# Reading mutations in a minibinder against ClpS

The starting design is an 82-residue minibinder modelled against ClpS, the ATP-dependent Clp protease adaptor protein from Gammaproteobacteria.

Target sequence: MNFVVYVLESFFAMAPEVAQRIMLEIHNKGEGICGVFSKQIAETKVTCVNDFSKENQHPLICTMQKE

Starting binder sequence: MPPPPSPEERRREIRRFFRLADRAAEELNRELREEGGGGALSASEVFRRFRRRVLSNPELRRLARRYPRRFREYLAQLIRLR

The two are predicted to dock like this:
């Protein structure tokens, strides 16, 4: 299973087809949008995804930004 | 003549505001995903769509106007992977 696709499905509840498309966007453009969330929810997701990436020695990085 | 909200009523309304705002964000996220992940959109365009959804929902608009500090503090965050 592709690591990025797993993250998108598991942490962002994406359908498999959507997760695969966004994974390709990350590969081709260097980044992809996962969505908009409250600050509280976003902080939790960013922490969980980054911790999961580190545990699996994967270079994927999750970031959040405000306007 | 409506009575002023109690502190408990105010807390309930603020929780309702955050719940409705989260629902609006979830609806926006589904829309973005159907549009191919929204990769062509700038962050400003995504946040503008979020604000539009908030202001288009009568209940959410009323609560955002009643608690403008809470609306600003909701502070929608755009998450990316790279």
């Amino acid at each position: 299973m592709n690591f990025v696709v797993y993250v998108l499905e598991s942490f962002f509840a994406m359908a498999p087809e959507v997760a695969q498309r966004i994974m390709l966007e990350i590969h081709n453009k260097g980044e992809g949008i996962c969505g908009v969330f409250s600050k509280q929810i976003a902080e939790t997701k960013v922490t969980c995804v980054n911790d999961f990436s580190k545990e699996n020695q994967h270079p994927l990085i999750c970031t959040m930004q405000k306007e | 003549m409506p009575p002023p909200p109690s502190p408990e009523e105010r807390r309930r309304e603020i929780r309702r505001f955050f719940r409705l705002a989260d629902r609006a964000a979830e609806e926006l996220n589904r829309e973005l995903r159907e549009e191919g992940g929204g990769g062509a959109l700038s962050a400003s365009e995504v946040f503008r769509r979020f604000r539009r959804r908030v202001l288009s929902n009568p209940e959410l608009r009323r609560l955002a106007r009643r608690y403008p500090r809470r609306f600003r503090e909701y502070l929608a965050q755009l998450i990316r992977l790279r």

The binder's C-terminal strand lies between two target strands, hydrogen-bonding through its backbone to G32–F37 on one side and I61–Q65 on the other. Its first helix rests against the target's V36 and M14, and its second reaches K66 and E67. All structures and binding effects here come from prediction, with nothing measured. Each candidate is a mutant of the incumbent, the best design so far, and is compared with it.

## 1. L78Q

What happens when L78, in the binder's strand, becomes glutamine?

Computed binding drops sharply. Leucine rests against the target's I33 and makes a backbone hydrogen bond with Q65. Glutamine loses that bond and only grazes these residues and their neighbours. A polar amide is probably a poor partner for the hydrocarbon side chain of I33.

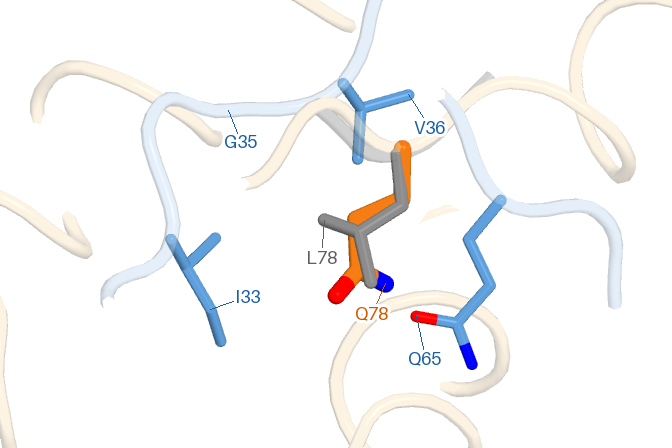
L78Q is shown near target I33, G35, V36 and Q65, with the old side chain gray, the new one orange and target residues blue. These views use one predicted model apiece and draw its polar contacts as dashes; a bond that most other predictions lack is treated as absent in the text.

## 2. R80L

How does leucine fare in place of R80, further along the strand?

The candidate underperforms badly in silico. Arginine forms a salt bridge with the target's E31, hydrogen-bonds to Q65 and lies along G32 and I33. Leucine keeps the backbone bond to target T63 and touches I33 and Q65, but loses E31 and the hydrogen bond to Q65. Those polar partners seem to matter.

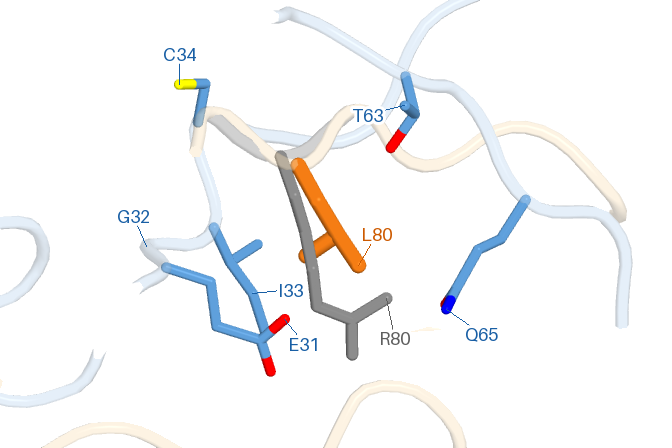
R80L is shown with target E31, G32, I33, T63 and Q65.

## 3. R80A

What does alanine do at the same position?

Computed binding goes down, though less than with leucine. Alanine keeps the backbone pairing with the target's T63 and still touches E31, but it can neither form a salt bridge nor reach Q65.

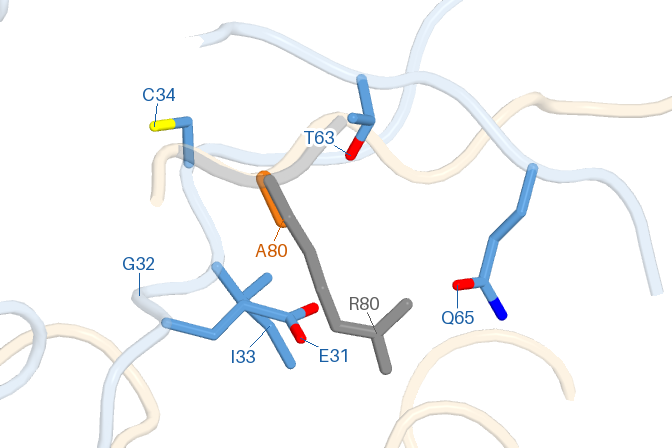
R80A is shown beside target E31, I33, T63 and Q65.

## 4. R80W

And if R80 becomes tryptophan?

This candidate also underperforms in silico. Tryptophan contacts the target's E31 and I33 and preserves the hydrogen bonds to T63 and Q65. The salt bridge is missing, as with leucine and alanine, which suggests that bulk and hydrogen bonding cannot replace the positive charge.

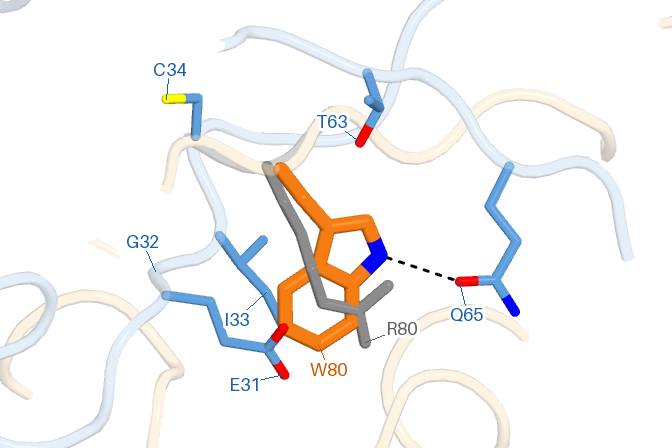
R80W is shown among target E31, I33, T63 and Q65.

## 5. A25M/S44K/F47N

What follows from A25M in the binder's first helix together with S44K/F47N in its second?

Computed binding falls a long way. Methionine extends alanine's contact with the target's V36 to F37, and lysine reaches E67, where serine had no steady partner. Asparagine keeps phenylalanine's contact with target E67 but loses K66. Removing the aromatic ring may be costly, but no single mutation can be blamed.

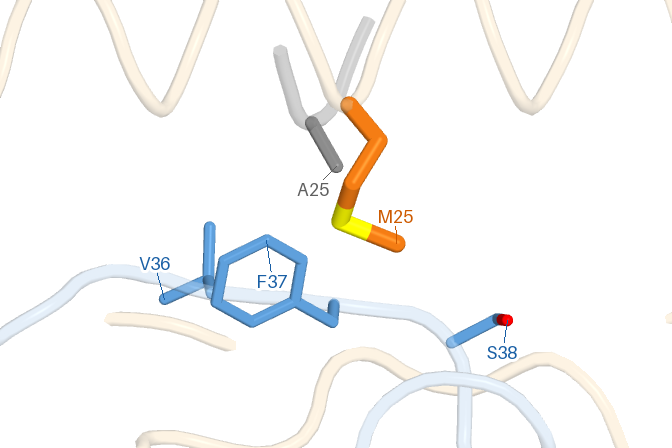
A25M is shown with target V36, F37 and S38.

## 6. R33I

How does isoleucine compare with R33 in the binder's first helix?

It lowers computed binding. Arginine touches the target's M14 and V18 and hydrogen-bonds to the backbone of F12 and C34. Isoleucine keeps the nonpolar contacts, and its backbone gains a bond to target R21, but its side chain has no hydrogen-bond donor. The lost bonds from arginine's tip probably explain the decline.

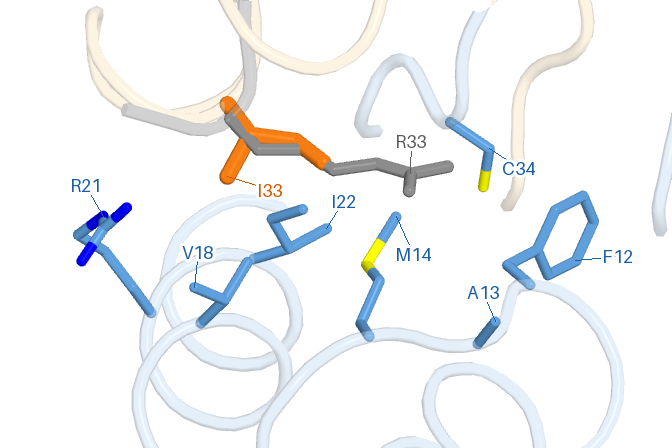
R33I is shown near target F12, M14, V18, R21 and C34.

## 7. G36A

What is the effect of adding a methyl group at G36, in the loop after the binder's first helix?

Computed binding goes up, and G36A is carried forward. Glycine brushes the target's R21 and E25, and alanine adds a light touch on I22. The backbone of binder G37 also gains a hydrogen bond to target E25. Since alanine is less flexible than glycine, it may steady the loop against this target helix.

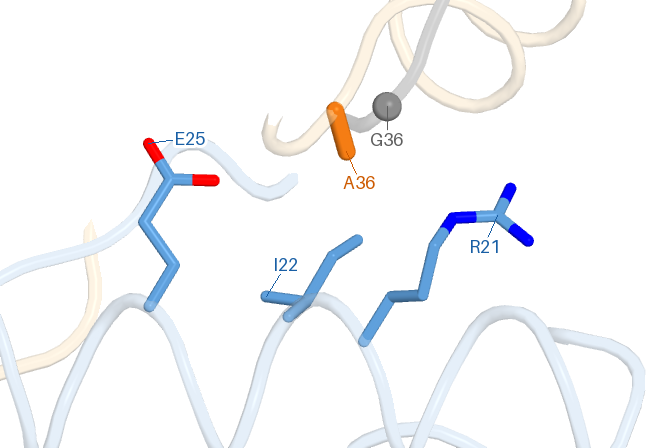
G36A is shown beside target R21, I22 and E25.

## 8. L75F

What happens when L75, early in the binder's strand, becomes phenylalanine?

The candidate underperforms the new incumbent in silico. Leucine lies against the target's K39 and K66, whose long side chains offer nonpolar surface. Phenylalanine loses K39 and only skims K66, so the rigid ring appears to fit less well in this pose.

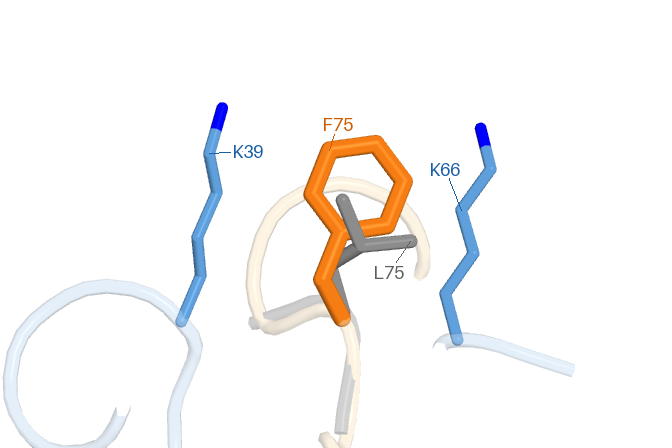
L75F is shown with target K39 and K66.

## 9. R80P

What does proline do in place of the binder's R80?

Computed binding goes down steeply. The salt bridge to the target's E31 and the hydrogen bonds to T63 and Q65 all vanish, leaving only glancing contacts. Proline lacks both a charge and a backbone NH, so it probably disrupts strand pairing as well.

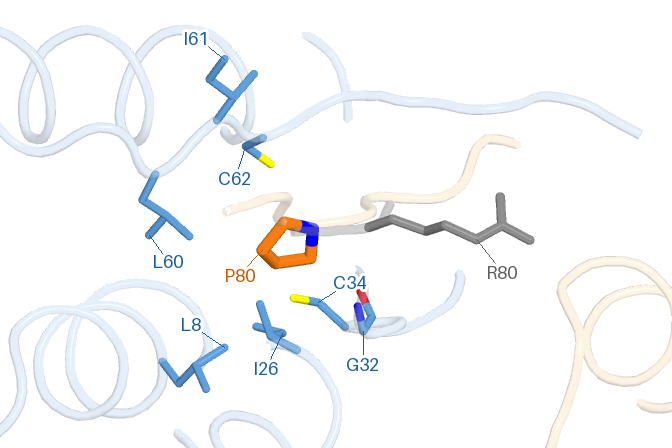
R80P is shown near target G32, C34, I61 and C62.

## 10. L28F/F47S/R82V

How do mutations in the binder's first helix, second helix and last residue fare together?

The L28F/F47S/R82V candidate falls far behind in silico. Phenylalanine at 28 contacts the target's V36 as leucine did, while serine at 47 gives up K66 and E67. Valine at 82 keeps the backbone bond to target I61 but loses the side-chain contacts with E31 and I61. The salt bridge from binder R51 to target E67 also disappears. Both candidates that replace F47 do poorly, but neither isolates it.

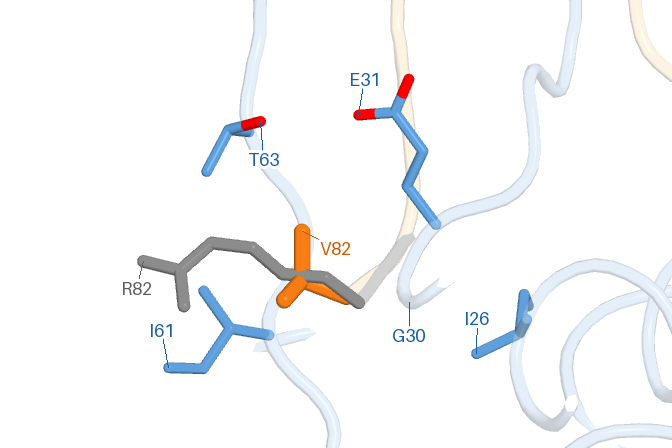
R82V is shown with target G30, E31, I61 and T63.

## 11. Q77H

What if Q77, in the binder's strand, becomes histidine?

There is a large fall in computed binding. Histidine retains the backbone pairing with the target's F37 and the contacts with K39, M64 and K66. It loses target A42 and glutamine's hydrogen bond to the K66 backbone, perhaps because the ring cannot put a donor in the same spot.

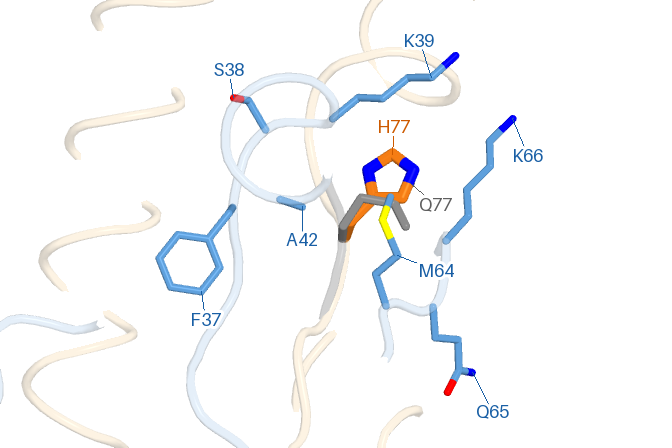
Q77H is shown among target F37, K39, A42, M64 and K66.

## 12. V46I

What does V46I, in the binder's second helix, change?

Computed binding stays about level, and the incumbent remains. Valine and isoleucine both make only faint contact with the target's I33 and V36, so the extra carbon seems to have little to act on.

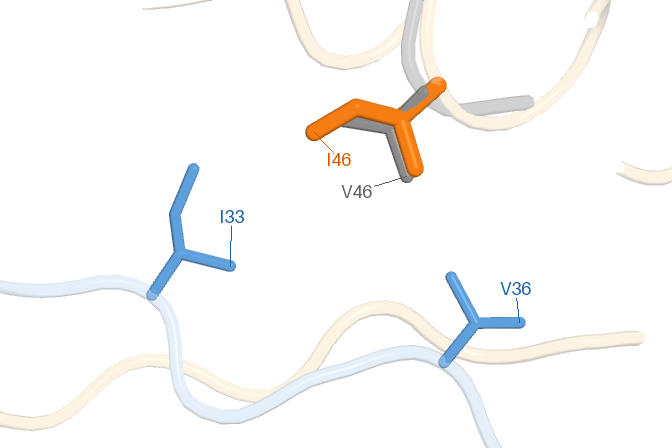
V46I is shown near target I33 and V36.

## 13. A40S/L41P/A43L

What comes of A40S/L41P in the binder's loop combined with A43L in its second helix?

The candidate outperforms the incumbent in silico, and all three mutations are carried forward. Serine hydrogen-bonds to the target's E25, where alanine had no steady partner. Proline grazes target I33 as leucine did. Leucine at 43 settles against target I33 and Q65, whereas alanine only brushed Q65.

The pose also shifts, and the binder's strand slides by two residues. Its L75 takes over Q77's pairing with target F37, while Q77 moves to the site near target F12 that I79 occupied. The gain cannot be assigned to any one mutation.

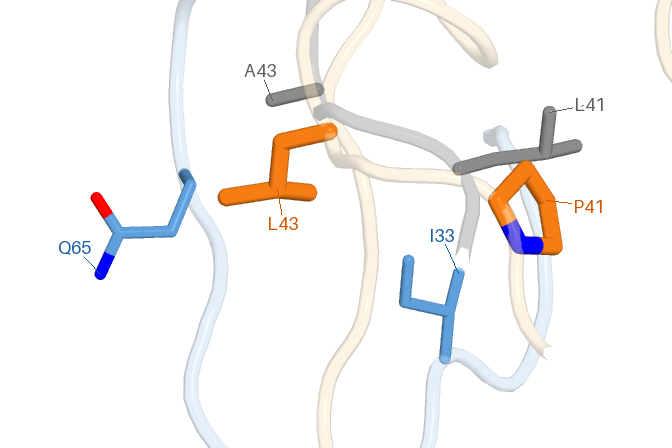
A43L and L41P are shown with target I33 and Q65.

## 14. L75F

How does L75F fare on this incumbent?

This time computed binding is essentially unchanged, and leucine stays. Both residues pair with the backbone of the target's F37 and contact K39, M64, Q65 and K66, though phenylalanine loses A42. The mutation now meets different surroundings, which probably explains why its earlier penalty does not recur.

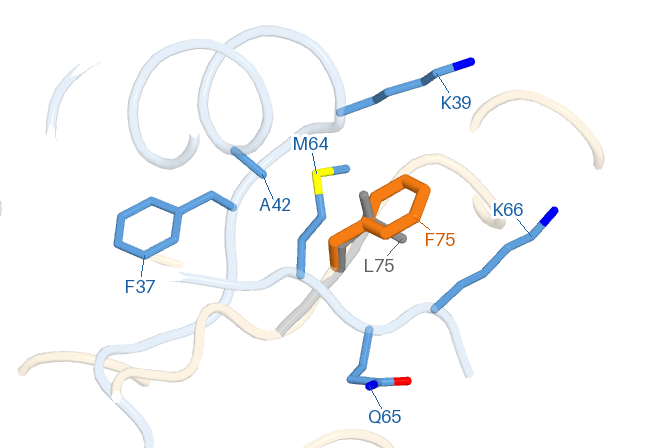
L75F is shown among target F37, K39, A42, M64, Q65 and K66.

## 15. Q77V

What happens when the binder's Q77, in its new location, becomes valine?

Computed binding rises, and Q77V joins the incumbent. Valine keeps the contacts with the target's F12, F37 and A42 and the backbone bonds to C34 and G35, giving up glutamine's hydrogen bond to the T63 backbone. A compact, nonpolar residue that favors strands probably suits this hydrophobic pocket better than an amide does.

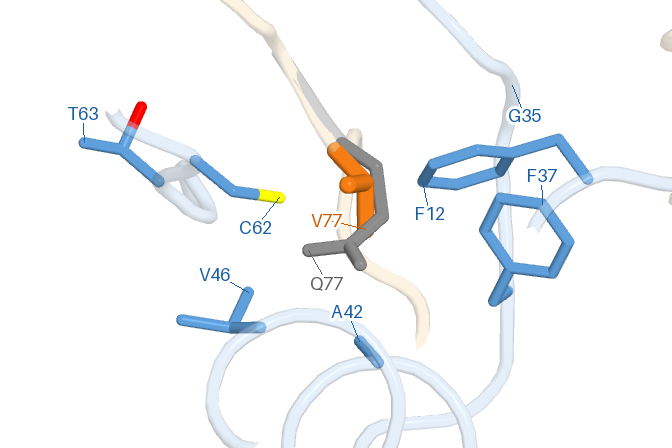
Q77V is shown with target F12, G35, F37, A42 and T63.

## 16. V77F

What does phenylalanine do in place of the binder's V77?

It underperforms by a wide margin in silico. The backbone bonds persist, and the ring loses the target's A42 while reaching C34, K45, V46 and C62. The wider contact does not explain the drop, though the ring may be too bulky for the pocket.

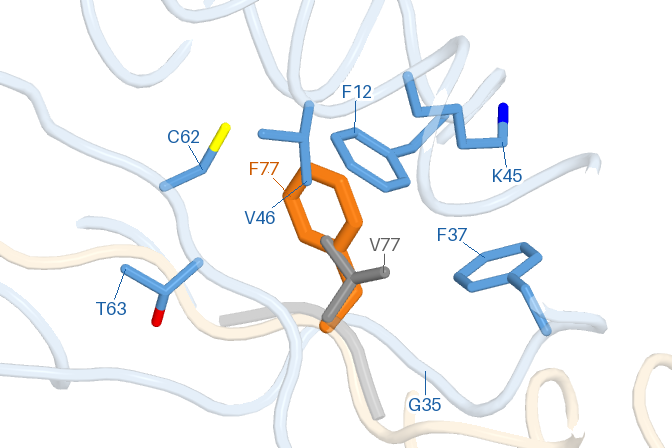
V77F is shown among target F12, F37, K45, V46 and C62.

## What the predictions favor

The best design carries G36A/A40S/L41P/A43L/Q77V. It far outperforms the starting design in silico, and its interface is predicted with confidence.

Final binder sequence: MPPPPSPEERRREIRRFFRLADRAAEELNRELREEAGGGSPSLSEVFRRFRRRVLSNPELRRLARRYPRRFREYLAVLIRLR

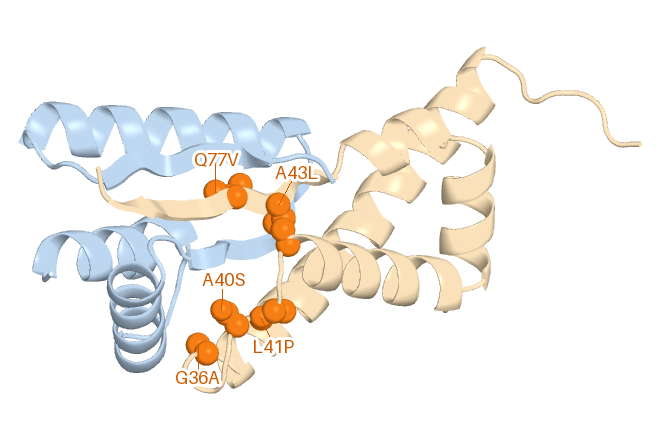
The final complex is shown with the target pale blue, the binder pale orange and the side chains that differ from the start as orange spheres.

The predictions favor a binder strand that pairs with both target strands and turns modestly sized nonpolar side chains inward. Binder V77 meets the target's F12, F37 and A42, where valine is preferred to glutamine or phenylalanine. Binder L75 sits by target K39 and M64, where phenylalanine adds nothing, and binder I79 contacts target I26, L60 and C62. Target I33 appears to want nonpolar cover, supplied by binder L78 and L43.

Around this core, the models favor arginine at binder position 33, bonding to the target's F12 backbone, and alanine over glycine at 36. The best design also places S40 against target E25, and F47 and R51 against target E67, though none was tested alone. Before the strand shifts, arginine at 80, with its salt bridge to target E31, beats every replacement tried. Afterwards it contacts E31 and I61 without that bridge, so the preference may not carry over.

The changes to avoid, by these predictions, are proline within the paired strand, a polar residue in place of the leucine over target I33, an aromatic ring in the target's F12 pocket, and replacements that remove hydrogen bonds from the binder's R33. Any preference needs rechecking when the strand changes register.